The target is a viral phage tail assembly chaperone-like domain-containing protein.

Target sequence: MYYIFNKEGQLLSTCDFEPNIEDLQTRGEYSVKNDEKLDQFRLVGGKYGGIYESVETPEEVILKETNKILQQRNKILKDTDWIATRHFEENMSGKGTTYSDIQISEFLEYRQALRDITSLENFPYIVFPQQPKFME

Starting nanobody, numbered sequentially rather than by an antibody scheme: EVQLVESGGGLVQPGGSLTLSCAASGSISSIYLMAWYRQAPGKKRELVAGIYKGDNIFYMDSVKGRFTISRDNAKNSVYLQMNSLRAEDTAVYYCAAFGPEGLEDNYWGQGTLVTVSS

Folding the sequences together gives this model.
């Protein structure tokens, strides 16, 4: 696929055939061949041998950060589910528990703080709740 | 499940104003982001504005200063106040809601048409 840029490095058009070089030069335009589809890219560093740079809109950036934070939060919740399950099973067995009442309270508060990050005023630009020491 | 119903679309002259509404119902307690998207004929759907559960708000650059997103939690509704409308604002506007699994955990309304024409 061919990508056609103006002299400012802005993408004007694309085509699946080699454009006429002479026509492009007359308009101060140039083409770059790329086998992958480029979307919202611009040429950085000049006409020849330039570098493609993704130009994300501010709304794309905030959604990307949102998804990143949620994936991290969801992984922590998934990876710590076993603590809740163990405590529940040990209580049902009556053989004593691995974690104290204080440790479980800290654990439950931590997981609730993780669930509540989406309610923070600056979400997605937040600092994660601090993990309880005993979980290290 | 979440259901979203948009309303308030119509025909308006350039420079005019319109308010879009999105009423949410169903299992909405876990929704962390509500947003407006729009799609003009022959164009990709684009994100216009969003409001997070914690009240952080964002807009696409071309609507900043002209559009205002707001929320009424008592009515489970999100609004898009559109001022100084231009021909390029003509599109079908969609309300979207996003759940806790990430952006793939999404719900959409049927859309409401906004036409800006002389």
């Amino acid at each position: 696929m061919y990508y056609i840029f103006n002299k400012e490095g802005q993408l004007l058009s694309t085509c699946d055939f080699e454009p006429n070089i002479e026509d492009l030069q007359t308009r101060g335009e140039y083409s770059v061949k790329n086998d992958e589809k480029l979307d919202q890219f611009r040429l950085v560093g000049g006409k020849y041998g330039g570098i493609y740079e993704s130009v994300e809109t501010p709304e794309e950036v905030i959604l990307k950060e949102t998804n990143k934070i949620l994936q991290q939060r969801n992984k922590i919740l998934k990876d710590t589910d076993w603590i809740a399950t163990r405590h529940f099973e040990e209580n049902m067995s009556g053989k004593g528990t691995t974690y104290s009442d204080i440790q479980i309270s800290e654990f439950l508060e931590y997981r609730q703080a993780l669930r509540d990050i989406t309610s923070l005023e600056n979400f997605p630009y937040i600092v994660f709740p601090q993990q309880p020491k005993f979980m290290e | 499940e979440v259901q979203l119903v948009e309303s308030g679309g119509g025909l308006v002259q350039p420079g005019g104003s319109l308010t879009l509404s999105c009423a949410a119902s169903g299992s909405i307690s876990s929704i962390y982001l509500m947003a407006w998207y729009r799609q003009a004929p022959g164009k990709k759907r684009e994100l216009v504005a969003g409001i997070y559960k914690g009240d952080n708000i964002f807009y696409m650059d071309s609507v900043k200063g002209r559009f205002t997103i707001s929320r009424d939690n008592a009515k489970n509704s999100v609004y898009l106040q559109m001022n100084s409308l231009r021909a390029e604002d003509t599109a079908v506007y969609y309300c979207a809601a996003f759940g806790p699994e990430g952006l793939e955990d999404n719900y959409w309304g049927q859309g409401t048409l906004v036409t800006v024409s002389s």

All structures and binding effects described here are computed, and none has been measured.

## Step 1: Y32F and F58D

Y32F in CDR1 and F58D in CDR2 together are predicted to weaken binding greatly. In the parent sequence, Tyr32 rests against target Thr66, Leu70, Thr118 and Phe123, and Phe58 against target Glu59 and Ile62. The variant cannot be placed reliably. Swapping a ring for a negative charge beside Glu59 is a plausible cause, but the mutations are not separated.

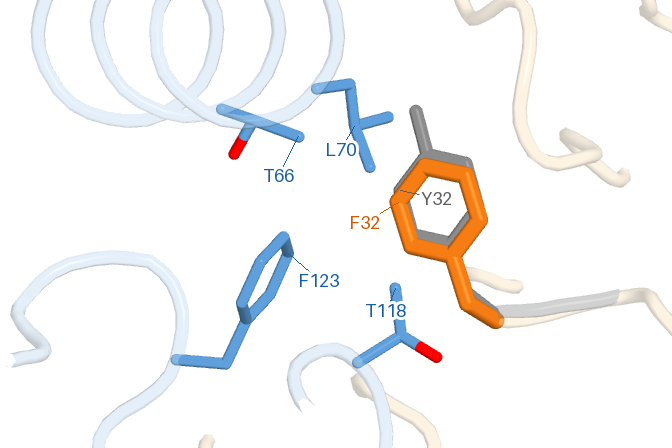
Y32F overlaid on the parent pose, with the old side chain gray, the new one orange, and target Thr66, Leu70, Thr118 and Phe123 blue. These views use one predicted model apiece and draw its polar contacts as dashes; a bond that most other predictions lack is treated as absent in the text.

## Step 2: P100K

With P100K in CDR3, the design ranks far worse. The backbone of Pro100 hydrogen-bonds to target Asn74, whereas the lysine variant has no dependable binding geometry. Proline restricts backbone motion, so its loss may loosen the loop, and a positive charge may sit poorly near target Arg73.

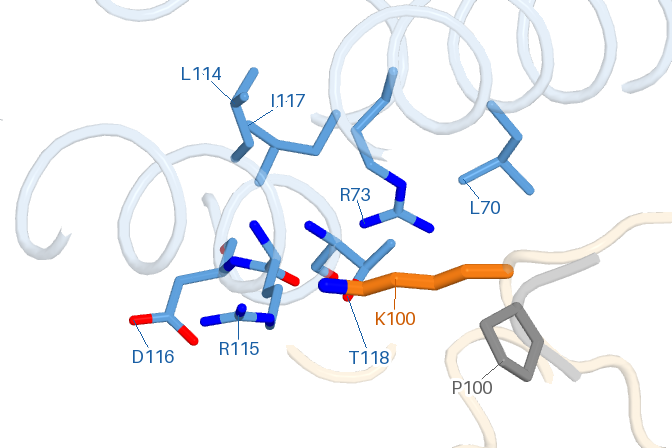
P100K overlaid on the parent pose, near target Leu70, Arg73, Arg115 and Thr118.

## Step 3: Y32K and G54S

Pairing Y32K in CDR1 with G54S in CDR2 makes the nanobody much less likely to bind, by the model. Tyr32 occupies a largely nonpolar patch, while Gly54 only grazes the target loop from Thr118 to Glu121. The new contacts are uncertain. Burying lysine against target Leu70 and Phe123 could be costly, though the serine may also contribute.

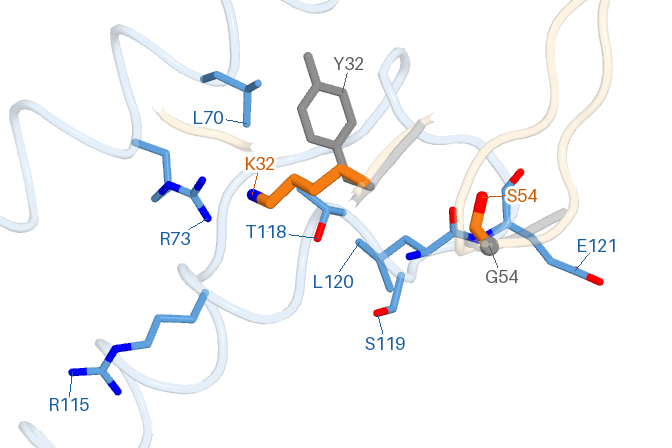
Y32K and G54S on the parent pose, with target Leu70, Arg73, Arg115 and Thr118 to Glu121.

## Step 4: L33Y

The CDR1 mutation L33Y is expected to reduce affinity sharply. Leu33 makes only glancing contact with target Leu63, and with tyrosine the model finds no convincing complex. A light contact need not mean spare room, and the larger ring may crowd its neighbours.

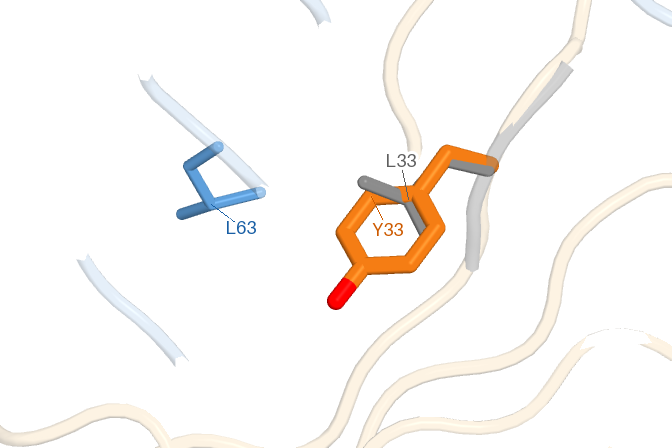
L33Y on the parent pose, beside target Leu63.

## Step 5: E101D

The modelled interface deteriorates badly with E101D in CDR3. Glu101 just brushes target Asn74, and the aspartate variant has no trustworthy placement. The charge is unchanged and the side chain is only one carbon shorter, so the contacts do not explain a loss this large.

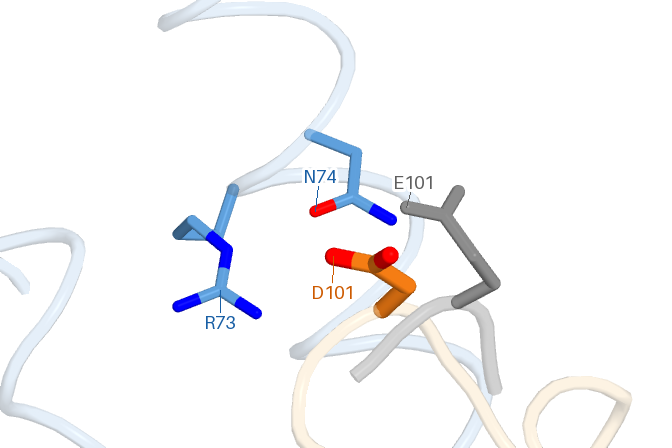
E101D with target Arg73 and Asn74.

## Step 6: Y52W and G54H

Two CDR2 mutations, Y52W and G54H, rank far worse than the parent sequence. Tyr52 lies against target Ile62, Thr66, Phe123 and Pro124 and hydrogen-bonds to Thr66, bridging a helix and a loop. Gly54 skirts that same loop. The variant's position is unresolved. Both replacements add bulk, so either might overfill the site.

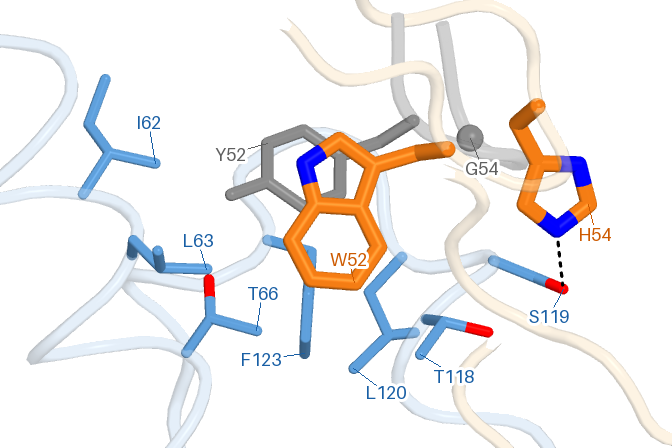
Y52W and G54H among target Ile62, Leu63, Thr66, Thr118 to Leu120 and Phe123.

## Step 7: N56L and G102D

N56L in CDR2, combined with G102D in CDR3, is predicted to weaken binding severely. In the parent sequence, Asn56 hydrogen-bonds to the backbone of target Phe123, and Gly102 lightly meets target Asn67 and Leu70. No reliable arrangement emerges for the variant. Leucine's side chain cannot form that bond, and aspartate adds size and charge beside the helix, so either could be responsible.

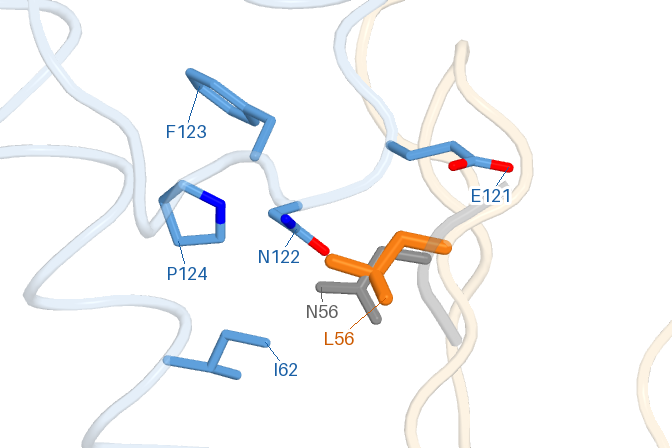
N56L on the parent pose, with target Ile62 and Glu121 to Pro124.

## Step 8: N56L

On its own, N56L ranks about level with the parent sequence and is not kept. Leu56 gives up the bond to target Phe123 but settles against target Ile62 and Tyr125, which may compensate. In CDR3, the backbone bond to target Asn74 passes from Pro100 to Glu101, and Leu103 loses its backbone bond to target Asn67. This result points to G102D as the problem in step 7, at least alongside Leu56.

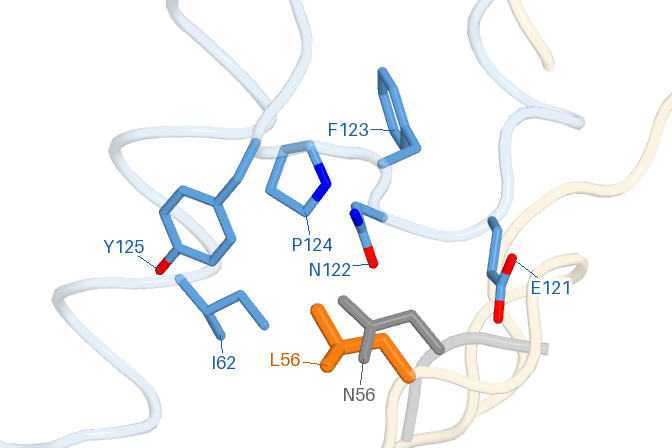
N56L with target Ile62 and Glu121 to Tyr125.

## Step 9: Y52F and L103Q

A variant carrying Y52F in CDR2 and L103Q in CDR3 is far less likely to bind, by the model. Phenylalanine lacks the hydroxyl that Tyr52 offers to target Thr66. Glutamine puts a polar amide where Leu103 leans on target Leu63 and Asn67. Both changes could loosen the hold on the helix, but the variant has no credible pose and their shares are unknown.

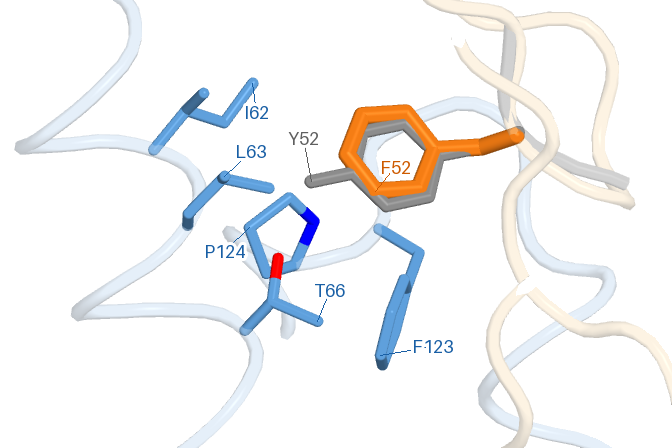
Y52F on the parent pose, with target Ile62, Leu63, Thr66, Phe123 and Pro124.

## Step 10: D55G and G102S

D55G in CDR2 and G102S in CDR3 together are predicted to strengthen binding. Asp55 has no consistent partner on the target, while Gly55 grazes target Glu121. Ser102 keeps a faint contact with target Leu70 but not Asn67. Elsewhere, framework Asp61 now meets target Pro58, the backbone bond to target Asn74 moves from Pro100 to Glu101, and Leu103 loses its backbone bond to target Asn67.

Removing a negative charge near target Glu121 may ease repulsion, and serine may steady CDR3, but neither mutation can be credited alone. Both enter the parent sequence.

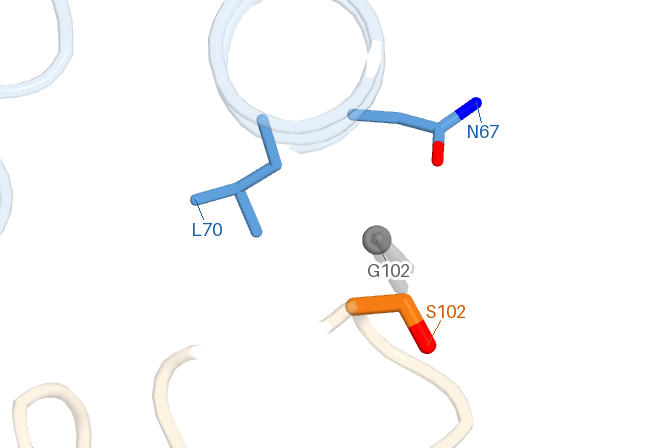
G102S with target Asn67 and Leu70.

## Step 11: Y32L

With Y32L in CDR1, the modelled interface improves. Leu32 keeps the tyrosine's contacts with target Leu70, Thr118 and Phe123 and gives up Thr66, which binder Leu103 now covers. A compact nonpolar side chain probably fits this patch better than a long ring ending in a hydroxyl. Y32L joins D55G and G102S in the parent sequence.

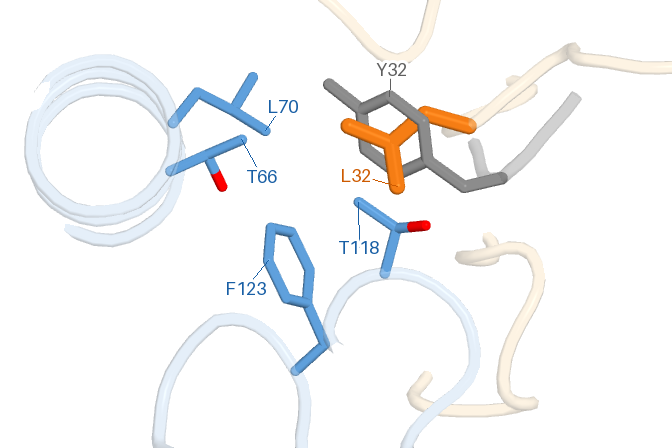
Y32L with target Thr66, Leu70, Thr118 and Phe123.

## Step 12: Y52N

Y52N in CDR2 is expected to reduce affinity greatly. In the current parent sequence, Tyr52 presses against target Ile62, Phe123 and Pro124 and hydrogen-bonds to Thr66. With asparagine, the model cannot settle on a complex. The amide can form hydrogen bonds, but it is probably too short and polar to replace the ring between these hydrophobic residues.

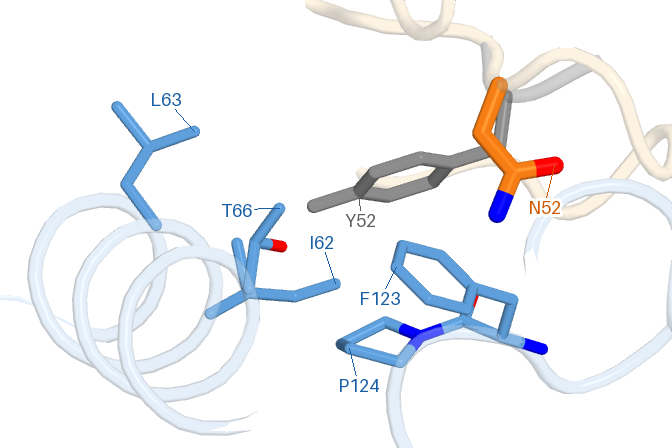
Y52N on the parent pose, with target Ile62, Leu63, Thr66, Phe123 and Pro124.

## Step 13: Y52F and S102D

The combination of Y52F in CDR2 and S102D in CDR3 ranks worse. Phe52 retains the ring contacts with target Ile62, Phe123 and Pro124 but loses the hydrogen bond to Thr66. Asp102 skims target Asn67 as well as Leu70, and binder Leu103 gains contact with Leu70. The missing bond or the added charge could explain the decline. Phe52 and Asp102 each appear in an earlier unfavorable pair, but neither is tested alone.

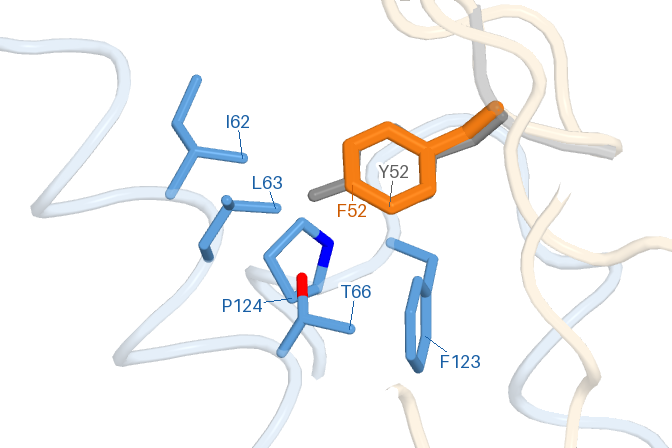
Y52F with target Ile62, Leu63, Thr66, Phe123 and Pro124.

## Step 14: L33V and N56Y

With L33V in CDR1 and N56Y in CDR2, the nanobody is less likely to bind, by the model. Val33, like leucine, hardly reaches target Leu63. Asn56 in this parent sequence makes a backbone-to-backbone bond with target Glu121 as well as its bond to the Phe123 backbone, and Tyr56 trades these for contact with target Pro124 and Tyr125.

Binder Tyr52 gains packing against target Thr66, and binder Leu103 gains contact with target Leu70 and a backbone bond to Asn67. The lost loop bonds may outweigh these additions, although the valine could also carry a cost.

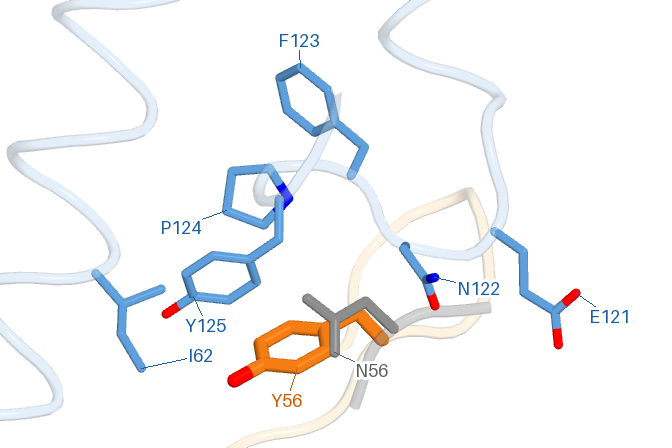
N56Y with target Ile62 and Glu121 to Tyr125.

## Step 15: L32Q

L32Q in CDR1 is predicted to weaken binding by a wide margin. Gln32 stays against target Leu70 and hydrogen-bonds to Arg73, but loses leucine's contacts with Thr118 and Phe123.

The nanobody also shifts. Its Tyr52 leaves target Ile62 for Thr66 and Thr118, and its Gly54 backbone bonds to Thr118. Binder Asn56 loses its bond to target Phe123, and binder Phe58 parts from target Glu59. New hydrogen bonds appear to be a poor exchange for the nonpolar fit at position 32.

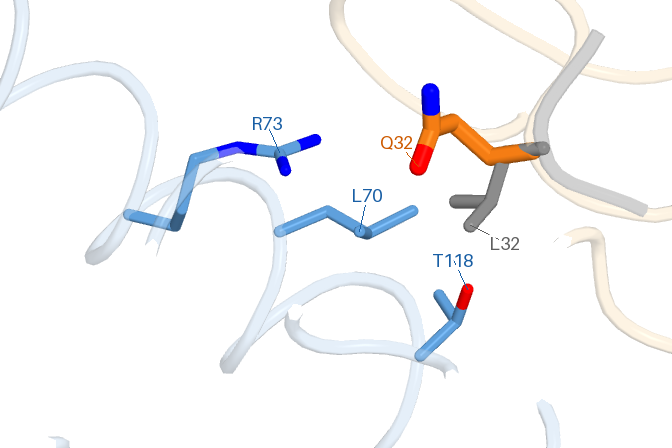
L32Q with the old binder overlaid on the new pose, near target Leu70, Arg73 and Thr118.

## Step 16: L103T

The CDR3 mutation L103T ranks far worse. Leu103 spans target Leu63, Thr66 and Asn67 along the helix, and the threonine variant cannot be positioned with confidence. Threonine is shorter, more polar and branched close to the backbone, so it probably cannot cover the same surface.

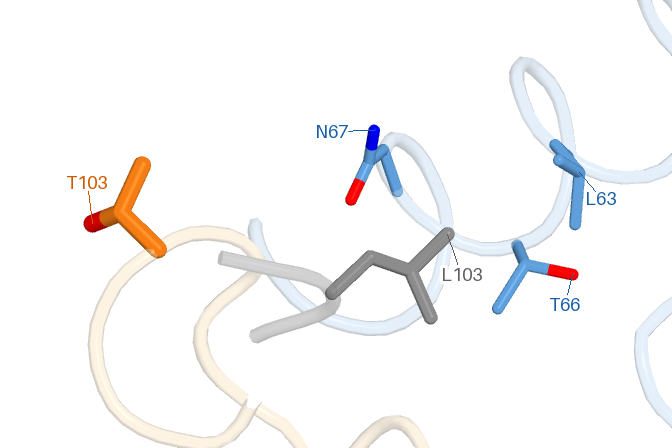
L103T on the parent pose, with target Leu63, Thr66 and Asn67.

## Step 17: G54S and P100D

G54S in CDR2 with P100D in CDR3 leaves predicted binding about unchanged, and the parent sequence stays as it is. Where Gly54 only brushes the target loop, Ser54 sits against Glu121 and Phe123 and bonds to the Phe123 backbone. Asp100 keeps the backbone bond that Pro100 now makes to target Arg73 and adds contact with Thr118. Binder Tyr52 and Phe58 gain packing against target Thr66 and Leu63 respectively, and binder Asn56 bonds to the backbone of target Asn122.

The extra contacts bring no net gain, perhaps because burying polar groups and freeing the backbone have costs. The result also hints that lysine is the main liability in steps 2 and 3, though the backgrounds differ.

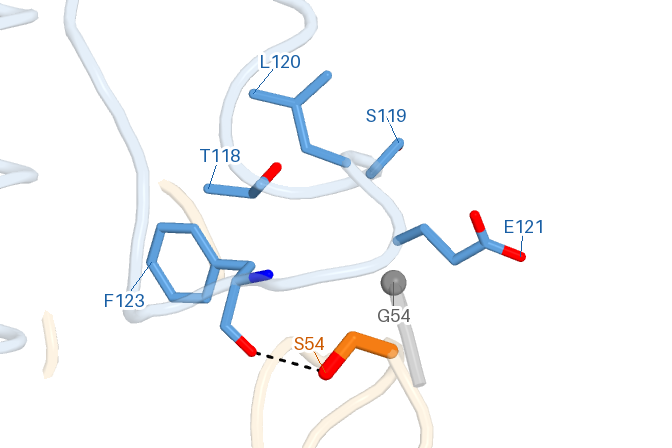
G54S with target Thr118 to Glu121 and Phe123.

## Step 18: L33Y

Applied to the current parent sequence, L33Y in CDR1 is expected to reduce affinity sharply, as in step 4. Tyr33 makes fuller contact with target Leu63 than leucine does, and binder Lys53 gains packing and a hydrogen bond with target Thr118. However, framework Leu47 loses Leu63, and binder Pro100 loses its backbone bond to target Arg73. The ring seems to gain its contact by disturbing others.

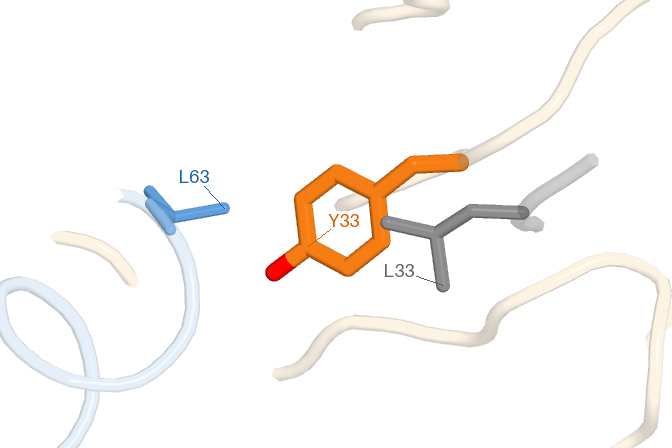
L33Y beside target Leu63.

## The best design

The best design is the parent sequence from step 11, carrying Y32L, D55G and G102S. It ranks far better than the start, and its interface is predicted with moderate confidence.

Final sequence: EVQLVESGGGLVQPGGSLTLSCAASGSISSILLMAWYRQAPGKKRELVAGIYKGGNIFYMDSVKGRFTISRDNAKNSVYLQMNSLRAEDTAVYYCAAFGPESLEDNYWGQGTLVTVSS

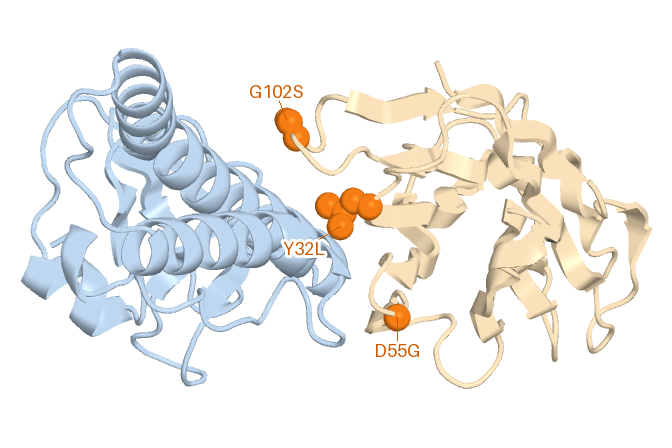
The whole final complex, with the target pale blue, the binder pale orange and the side chains that differ from the start as orange spheres.

## What the predictions favor

The predictions favor a binder that bridges the target helix from Glu59 to Asn74 and the stretch from Thr118 to Pro124, mainly through nonpolar side chains. Binder position 32 does best with leucine against target Leu70, Thr118 and Phe123. Position 52 suits tyrosine, whose ring meets target Ile62, Phe123 and Pro124 while its hydroxyl can bond to Thr66. Along the helix, binder Leu103 covers target Leu63, Thr66 and Asn67, binder Phe58 covers Glu59 and Ile62, and the unvaried framework Leu47 covers Glu59 and Leu63.

Hydrogen bonds border this core. Binder Asn56 holds the target backbone at Glu121 and Phe123, although leucine is tolerated there in the starting design. The backbones of binder Pro100 and Glu101 engage target Arg73 and Asn74. Binder Gly55 and Ser102 are favored as a pair despite little direct contact.

On the binder, the predictions argue against glutamine at 32, asparagine at 52, threonine at 103, tyrosine at 33, lysine at 100 and aspartate at 101. Lysine at 32, aspartate at 58 or 102, glutamine at 103 and extra bulk at 52 or 54 also look unfavorable, but only on the evidence of paired mutations. Added contacts alone do not improve a design's rank, and the preferred variants keep the nonpolar core well fitted.